Engineer: A methionine sits on a loop in the mostly helical site of our target, an HPt domain-containing protein.

The target sequence is MLDSEKQHIFKALPLDFAHLSRQTMGDEQLKREVLDLFLVQAAAAQAEVAGTNLEGRRMLAHRLVGSARAVGAFAIAACAAELEASPNSEEIAERLPRLIEEMKLFVSQHTETGGAG

The starting minibinder, where all swaps go, is PTEKEKEAAGLEMKENIETLFNLLNSEDLQLKLRKLKSLVGHFKRHEGKVADGVAEQIRDMMRKKIEELEKEAEEKGNERVAENAKKALKVLES

Co-folded model of the target and the binder:
């Protein structure tokens, strides 16, 4: 009832840039490169999730959990962890691509104003 | 910075590089290469800020990973990745 309604309130930002900066040790070149690598990996996962078998989903989800946590994409990491635990869930398999698109948009909005911050 | 500060900075760098090795995984040889080149570049840009002993540990760790990639690329007939892994080793050792 009351507490269950607050579960979705802690939805993480699509990407925690402060975390990414700490993980890449304040090196802006490394930060950009690591983020680009993750975006390529996420796009690959997005393309594969619907067309692979359940074990393939589990394996792709497992790899994505680690990568997403490393860069600070915690909403994606949480969704990937759910998919790894329940690879037959079509709801989770459809939610993951949407979270990846949301993160891509968030990144583009912040990098288009990147000179300001 | 003091030698104590350089040692601490080196251990932090080593930990973060290890995390990025283990968490930014891909089965795509080109992405593995890009990851390793980025980490080598980071190390080379900042190696003067870390204690020599820890720098050597980081270099050894990265050398092992690059050599593993080179072998995998050779076994799979991917000459471009194998050659570029050799170049990354030269940058690392320079």
């Amino acid at each position: 009832m009351l507490d269950s309604e607050k579960q979705h309130i802690f939805k993480a930002l699509p990407l925690d840039f402060a975390h990414l900066s700490r993980q890449t040790m304040g090196d802006e070149q490394l930060k950009r490169e690591v983020l680009d690598l993750f975006l390529v990996q996420a796009a690959a996962a997005q393309a594969e999730v619907a067309g692979t078998n359940l074990e393939g989903r589990r394996m792709l989800a497992h790899r994505l959990v680690g990568s997403a946590r490393a860069v600070g994409a915690f909403a994606i990491a949480a969704c990937a962890a759910e998919l790894e635990a329940s690879p037959n869930s079509e709801e989770i398999a459809e939610r993951l691509p949407r979270l990846i698109e949301e993160m891509k948009l968030f990144v583009s909005q912040h990098t288009e104003t990147g000179g300001a911050g | 910075p003091t030698e104590k500060e350089k040692e601490a900075a080196g251990l932090e760098m080593k930990e973060n590089i290890e995390t990025l090795f283990n968490l930014l995984n891909s089965e795509d040889l080109q992405l593995k290469l890009r990851k390793l080149k980025s980490l080598v570049g980071h190390f080379k840009r900042h190696e003067g800020k870390v204690a020599d002993g820890v720098a050597e540990q980081i270099r050894d760790m990265m050398r092992k990973k690059i050599e593993e990639l080179e072998k995998e690329a050779e076994e799979k007939g991917n000459e471009r990745v194998a050659e570029n892994a050799k170049k990354a080793l030269k940058v690392l050792e320079s």

Analyst: Every structure and binding outcome here is predicted by a model, not measured.

Engineer: True or false: phenylalanine in place of Ala9 would outperform the start.

Analyst: True, predicted binding improves. Ala9, in helix 1, has no steady contact, whereas the ring reaches the target's loop residue Met25, plausibly covering its greasy side chain. This mutant becomes the baseline.

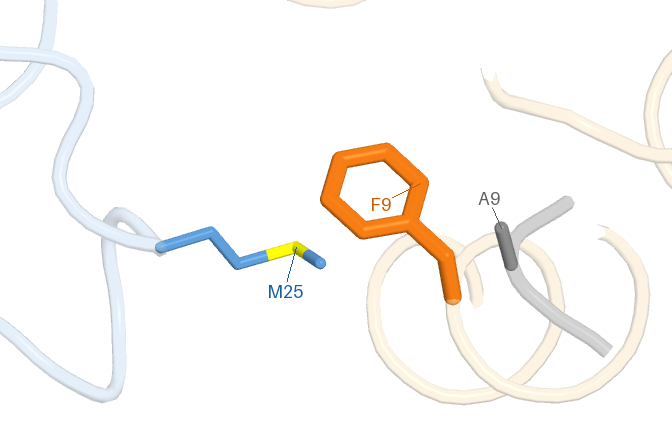
Phenylalanine in place of Ala9 by target Met25, with the old side chain gray, the new orange and the target blue. Throughout, dashed lines are the polar contacts of just the one model drawn; only those that persist from model to model count as bonds in the text.

Engineer: What does glutamate in place of Arg45 do to affinity?

Analyst: It sharply reduces predicted affinity. Arg45, in helix 2, forms a salt bridge with target Asp27 and a hydrogen bond with target Gln29. The mutant has no reliable placement, perhaps because like charges repel.

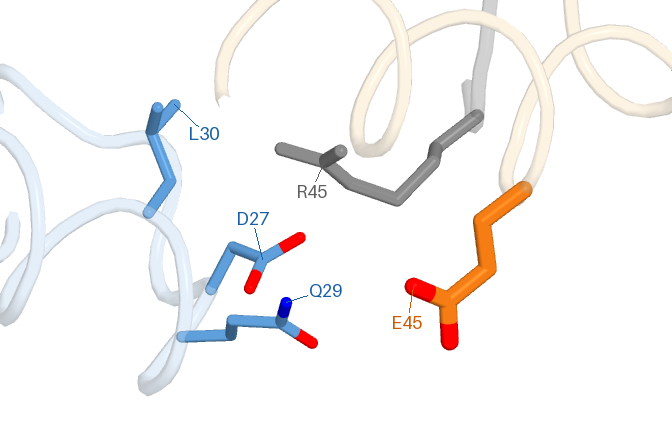
Glutamate in place of Arg45, with target Asp27, Gln29 and Leu30.

Engineer: Say we put asparagine in place of Glu12 and glutamine in place of Leu20. Gain, loss or no change?

Analyst: A large predicted loss. In helix 1, Glu12 rests against target Met25, and Leu20 against target Gln23 and Val34. Both replacements only graze the target, and binder Asn16 loses its hydrogen bonds to target Gln23. Making a nonpolar contact polar may hurt, but neither swap is isolated.

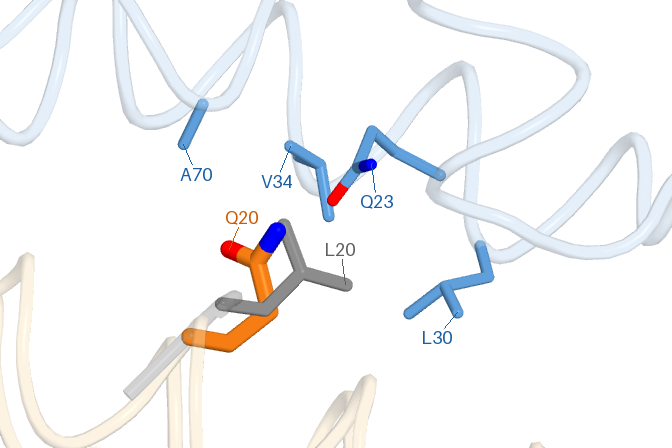
Glutamine in place of Leu20, with target Gln23, Leu30, Val34 and Ala70.

Engineer: Does asparagine in place of Arg45 improve complementarity?

Analyst: No, modelled binding worsens greatly. Short, neutral asparagine keeps neither the salt bridge nor any steady contact, and some helix 1 contacts go too.

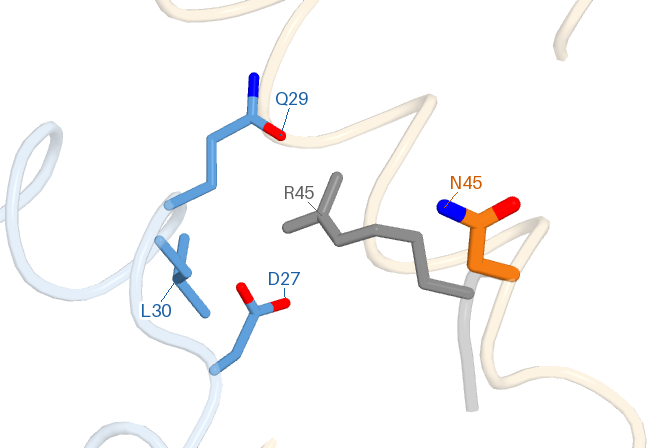
Asparagine in place of Arg45, with target Asp27, Gln29 and Leu30.

Engineer: Would methionine in place of Leu23, with tyrosine in place of Glu27, be worse or better?

Analyst: Far worse, as computed. Leu23, in helix 1, nestles against target Val34 and Ser67, while Glu27, in the binder's loop, pairs with target Arg63. The mutant finds no dependable position; altered shape or lost charge could be responsible.

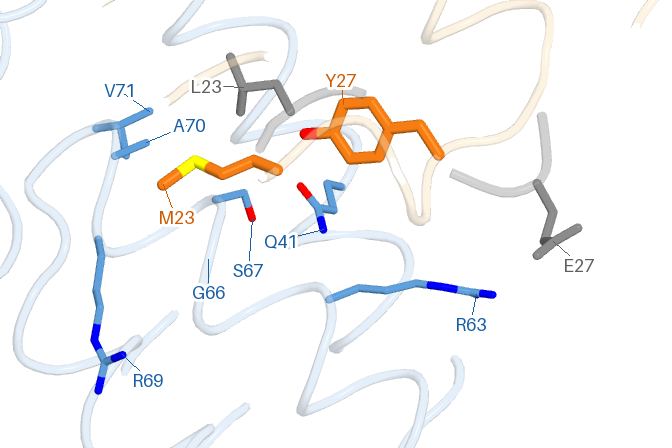
Methionine in place of Leu23 and tyrosine in place of Glu27, overlaid on the earlier pose, with target Arg63 and Ser67.

Engineer: True or false: aspartate in place of Asn25, plus lysine in place of Arg45, would beat the baseline.

Analyst: False, it is expected to fall far short. The binder loop's contact from Asn25 to target Arg63 fades, lysine only brushes target Asp27, and binder Phe9 and Glu12 leave target Met25. Positive charge alone may not replace arginine, though the paired swap clouds that inference.

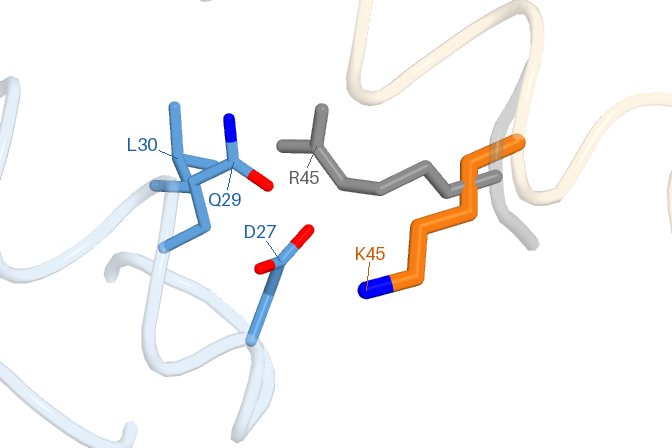
Lysine in place of Arg45, with target Asp27, Gln29 and Leu30.

Engineer: How does aspartate in place of Arg45 affect affinity?

Analyst: Predicted affinity drops steeply, and no convincing complex forms. As with glutamate, an acid probably makes a poor neighbor for target Asp27.

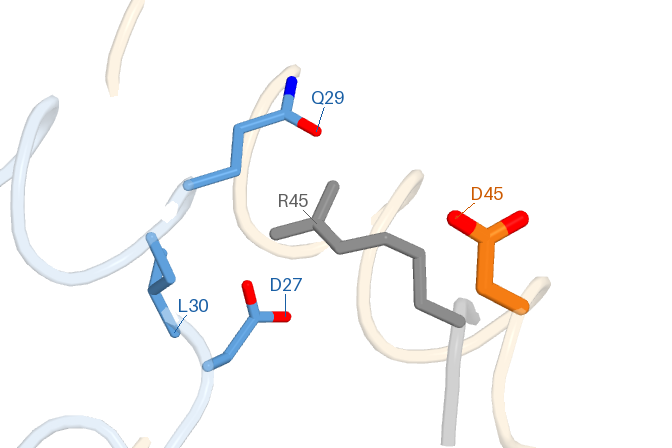
Aspartate in place of Arg45, with target Asp27, Gln29 and Leu30.

Engineer: Suppose we put glutamine in place of Arg45. Gain or loss?

Analyst: A large computed loss, with the binder's placement uncertain. Glutamine can form hydrogen bonds but offers target Asp27 no opposite charge.

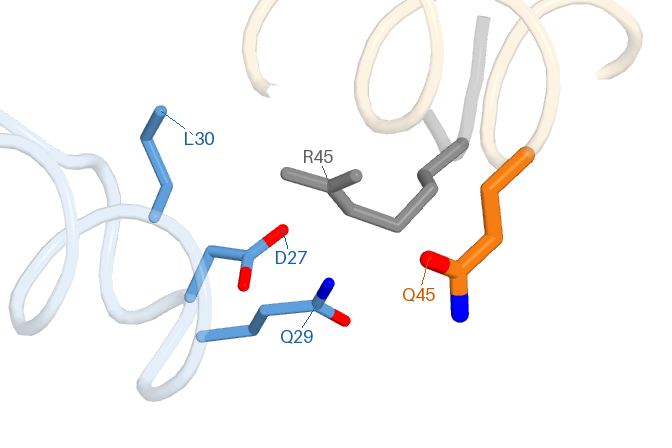
Glutamine in place of Arg45, with target Asp27, Gln29 and Leu30.

Engineer: Does leucine in place of Arg45 improve the fit?

Analyst: No, predicted binding is much worse, with no settled arrangement. Leucine can supply neither of arginine's polar links to the target.

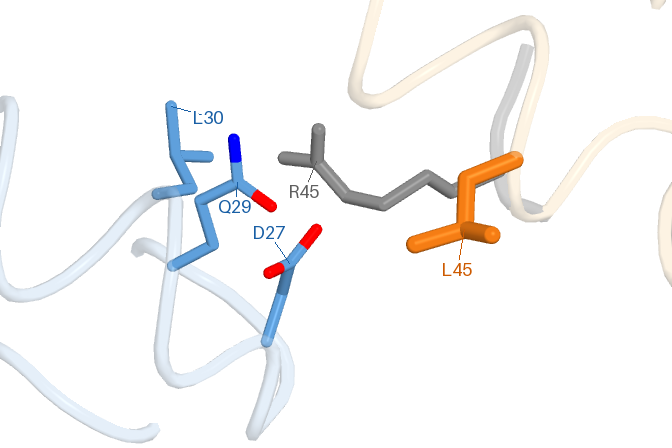
Leucine in place of Arg45, overlaid on the earlier pose, with target Asp27 and Gln29.

Engineer: Hypothetically, is tryptophan in place of both Glu12 and Met13 better or worse?

Analyst: Far worse in the prediction. Both original residues lie against target Met25, and the mutant cannot be placed reliably. Two bulky rings may crowd that loop, though either could be the problem.

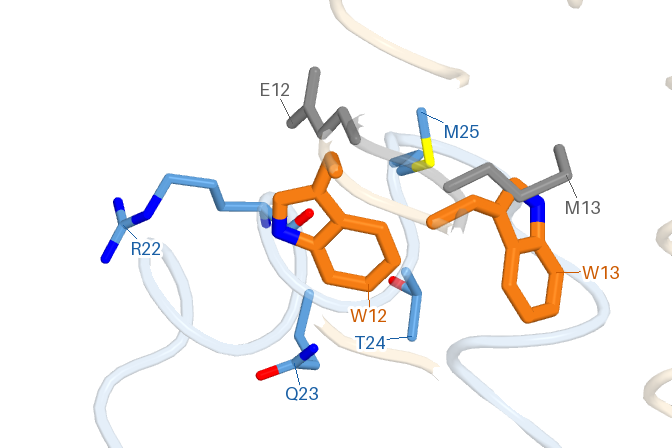
Tryptophan in place of Glu12 and Met13, overlaid on the earlier pose, with target Gln23 and Met25.

Engineer: True or false: glycine in place of Leu39 would outperform the baseline.

Analyst: False, it is predicted to underperform. Leu39 only skims target Leu30, yet with glycine that touch goes and the binder sits differently. Glycine may loosen helix 2.

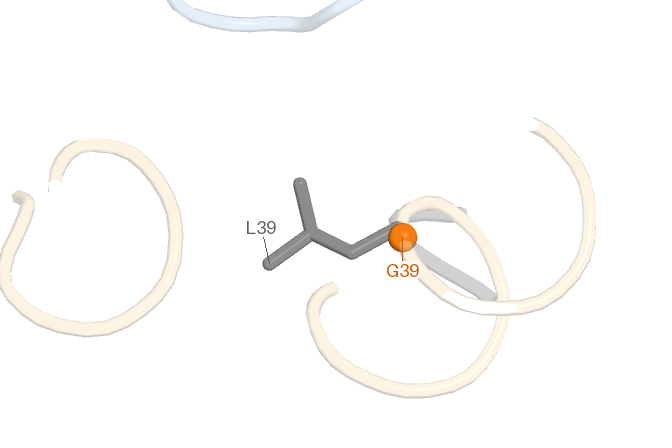
Glycine in place of Leu39, with the old binder overlaid on the new pose.

Engineer: What do aspartate in place of Asn16 and isoleucine in place of Glu27 do to affinity?

Analyst: They greatly reduce expected affinity. Asn16, in helix 1, hydrogen-bonds to target Gln23 and the backbone of target Arg22, while Glu27 bridges to target Arg63. No trustworthy complex remains, and either swap might explain it.

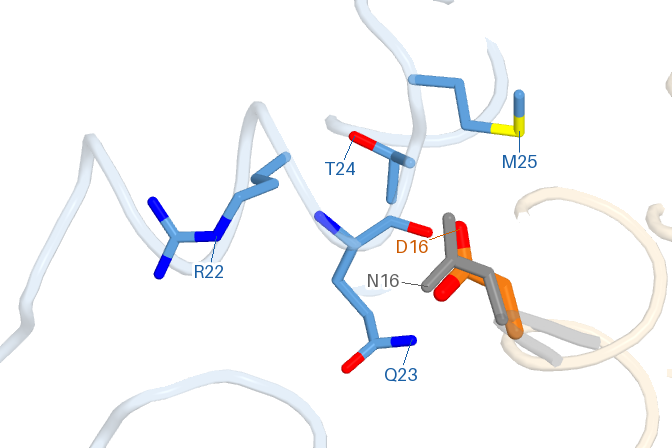
Aspartate in place of Asn16, overlaid on the earlier pose, with target Arg22 and Gln23.

Engineer: Say we put phenylalanine in place of His42. Gain, loss or no change?

Analyst: A predicted gain. His42, in helix 2, touches target Asp27 and Leu30 and hydrogen-bonds to that aspartate. Phenylalanine gives up the bond, keeps both neighbors and adds target Met25, suggesting nonpolar coverage matters more here. It joins Phe9 in the baseline.

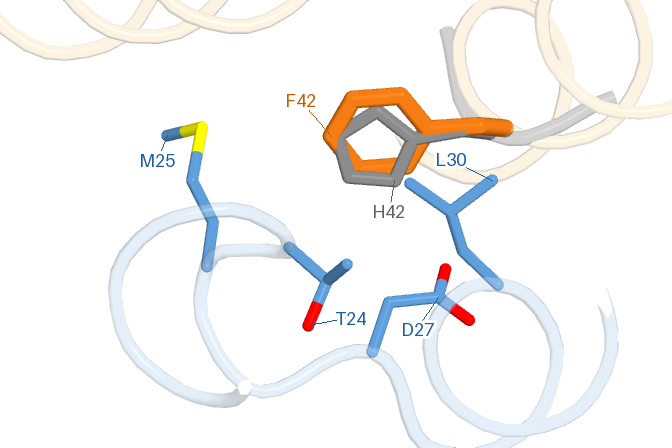
Phenylalanine in place of His42, with target Met25, Asp27 and Leu30.

Engineer: Does alanine in place of Met13, with tyrosine in place of Arg45, improve complementarity?

Analyst: No, computed binding worsens greatly, and the placement becomes doubtful. Losing the salt bridge fits the earlier mutants, but less cover for target Met25 may contribute.

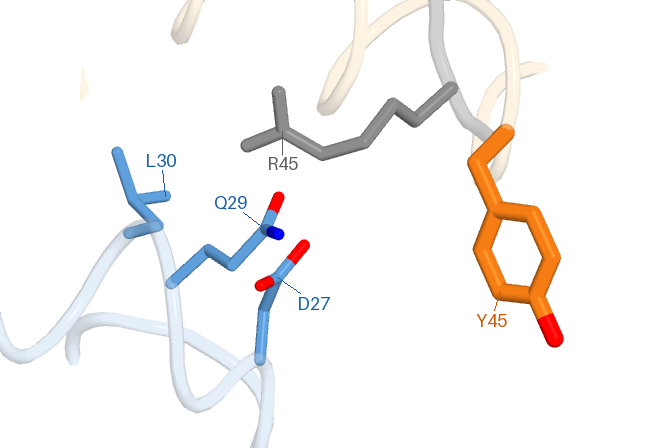
Tyrosine in place of Arg45, with target Asp27, Gln29 and Leu30.

Engineer: Would methionine in place of Phe42, with isoleucine in place of Arg45, be better or worse?

Analyst: Far worse, as modelled, with no clear bound position. Both original residues meet target Asp27. Losing arginine could suffice, so this says little about methionine.

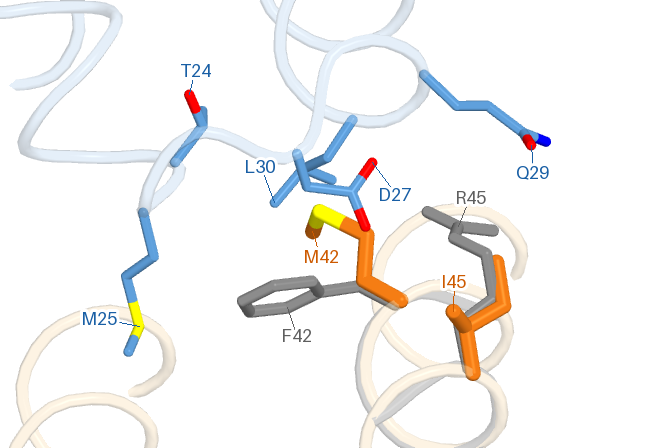
Methionine in place of Phe42 and isoleucine in place of Arg45, overlaid on the earlier pose, with target Met25, Asp27 and Gln29.

Engineer: True or false: tyrosine in place of Phe42 would beat the baseline.

Analyst: False, predicted binding is weaker. The ring keeps target Asp27 and Leu30 but trades target Met25 for Thr24, and binder Leu23 loses target Val71. Like histidine, tyrosine carries a polar group and misses the methionine, which may explain why both trail phenylalanine.

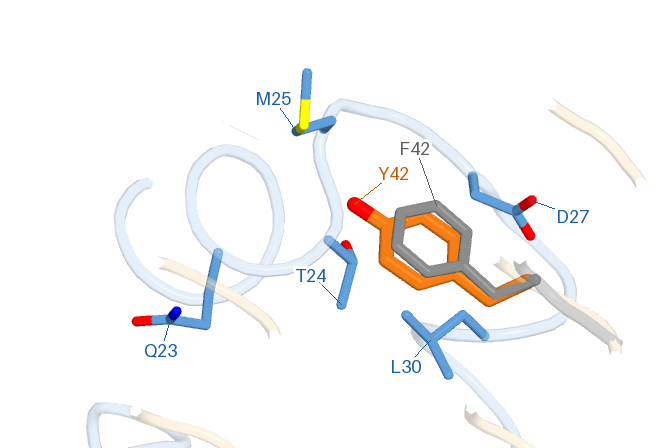
Tyrosine in place of Phe42, with target Thr24, Met25, Asp27 and Leu30.

Engineer: What do valine in place of Lys35 and leucine in place of Met62 do to affinity?

Analyst: They raise predicted affinity, and both are kept. Valine, in helix 2, meets target Leu37 as lysine does. Position 62, in helix 3, has no steady target contact either way, and binder Leu23 loses target Val71. Valine may suit its nonpolar neighbor, but the contacts don't explain the gain or show which swap earns it.

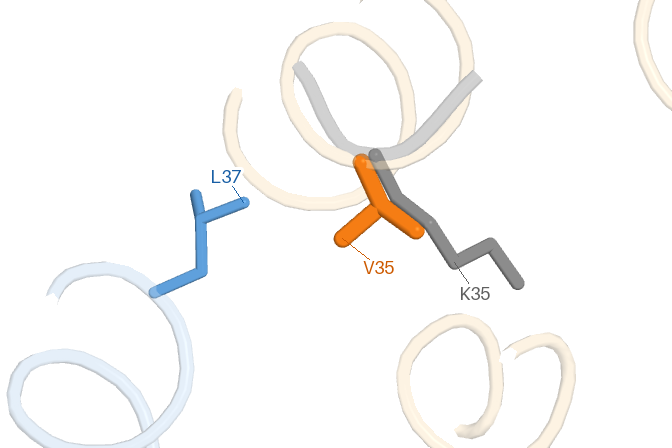
Valine in place of Lys35, with target Leu37.

Engineer: Which design comes out best?

Analyst: The one carrying Phe9, Val35, Phe42 and Leu62, predicted to bind far better than the start, with a confidently modelled interface: PTEKEKEAFGLEMKENIETLFNLLNSEDLQLKLRVLKSLVGFFKRHEGKVADGVAEQIRDMLRKKIEELEKEAEEKGNERVAENAKKALKVLES

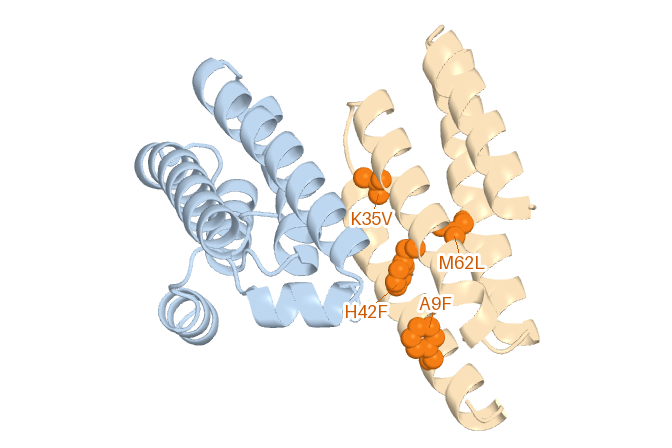
The final complex, target pale blue and binder pale orange, with side chains that differ from the start as orange spheres.

Engineer: So what does this target want from a binder?

Analyst: The predictions favor nonpolar cover for target Met25, from binder Phe9, Met13 and Phe42, and arginine at binder position 45 to meet target Asp27 and Gln29. The best design also keeps Asn16 bonded to target Gln23, leucines 20 and 23 against target Val34, and Val35 against target Leu37, though these positions change only in paired swaps. The predictions disfavor replacing binder Arg45, whether with acidic, neutral polar or greasy residues, along with polar rings at position 42 and glycine at 39.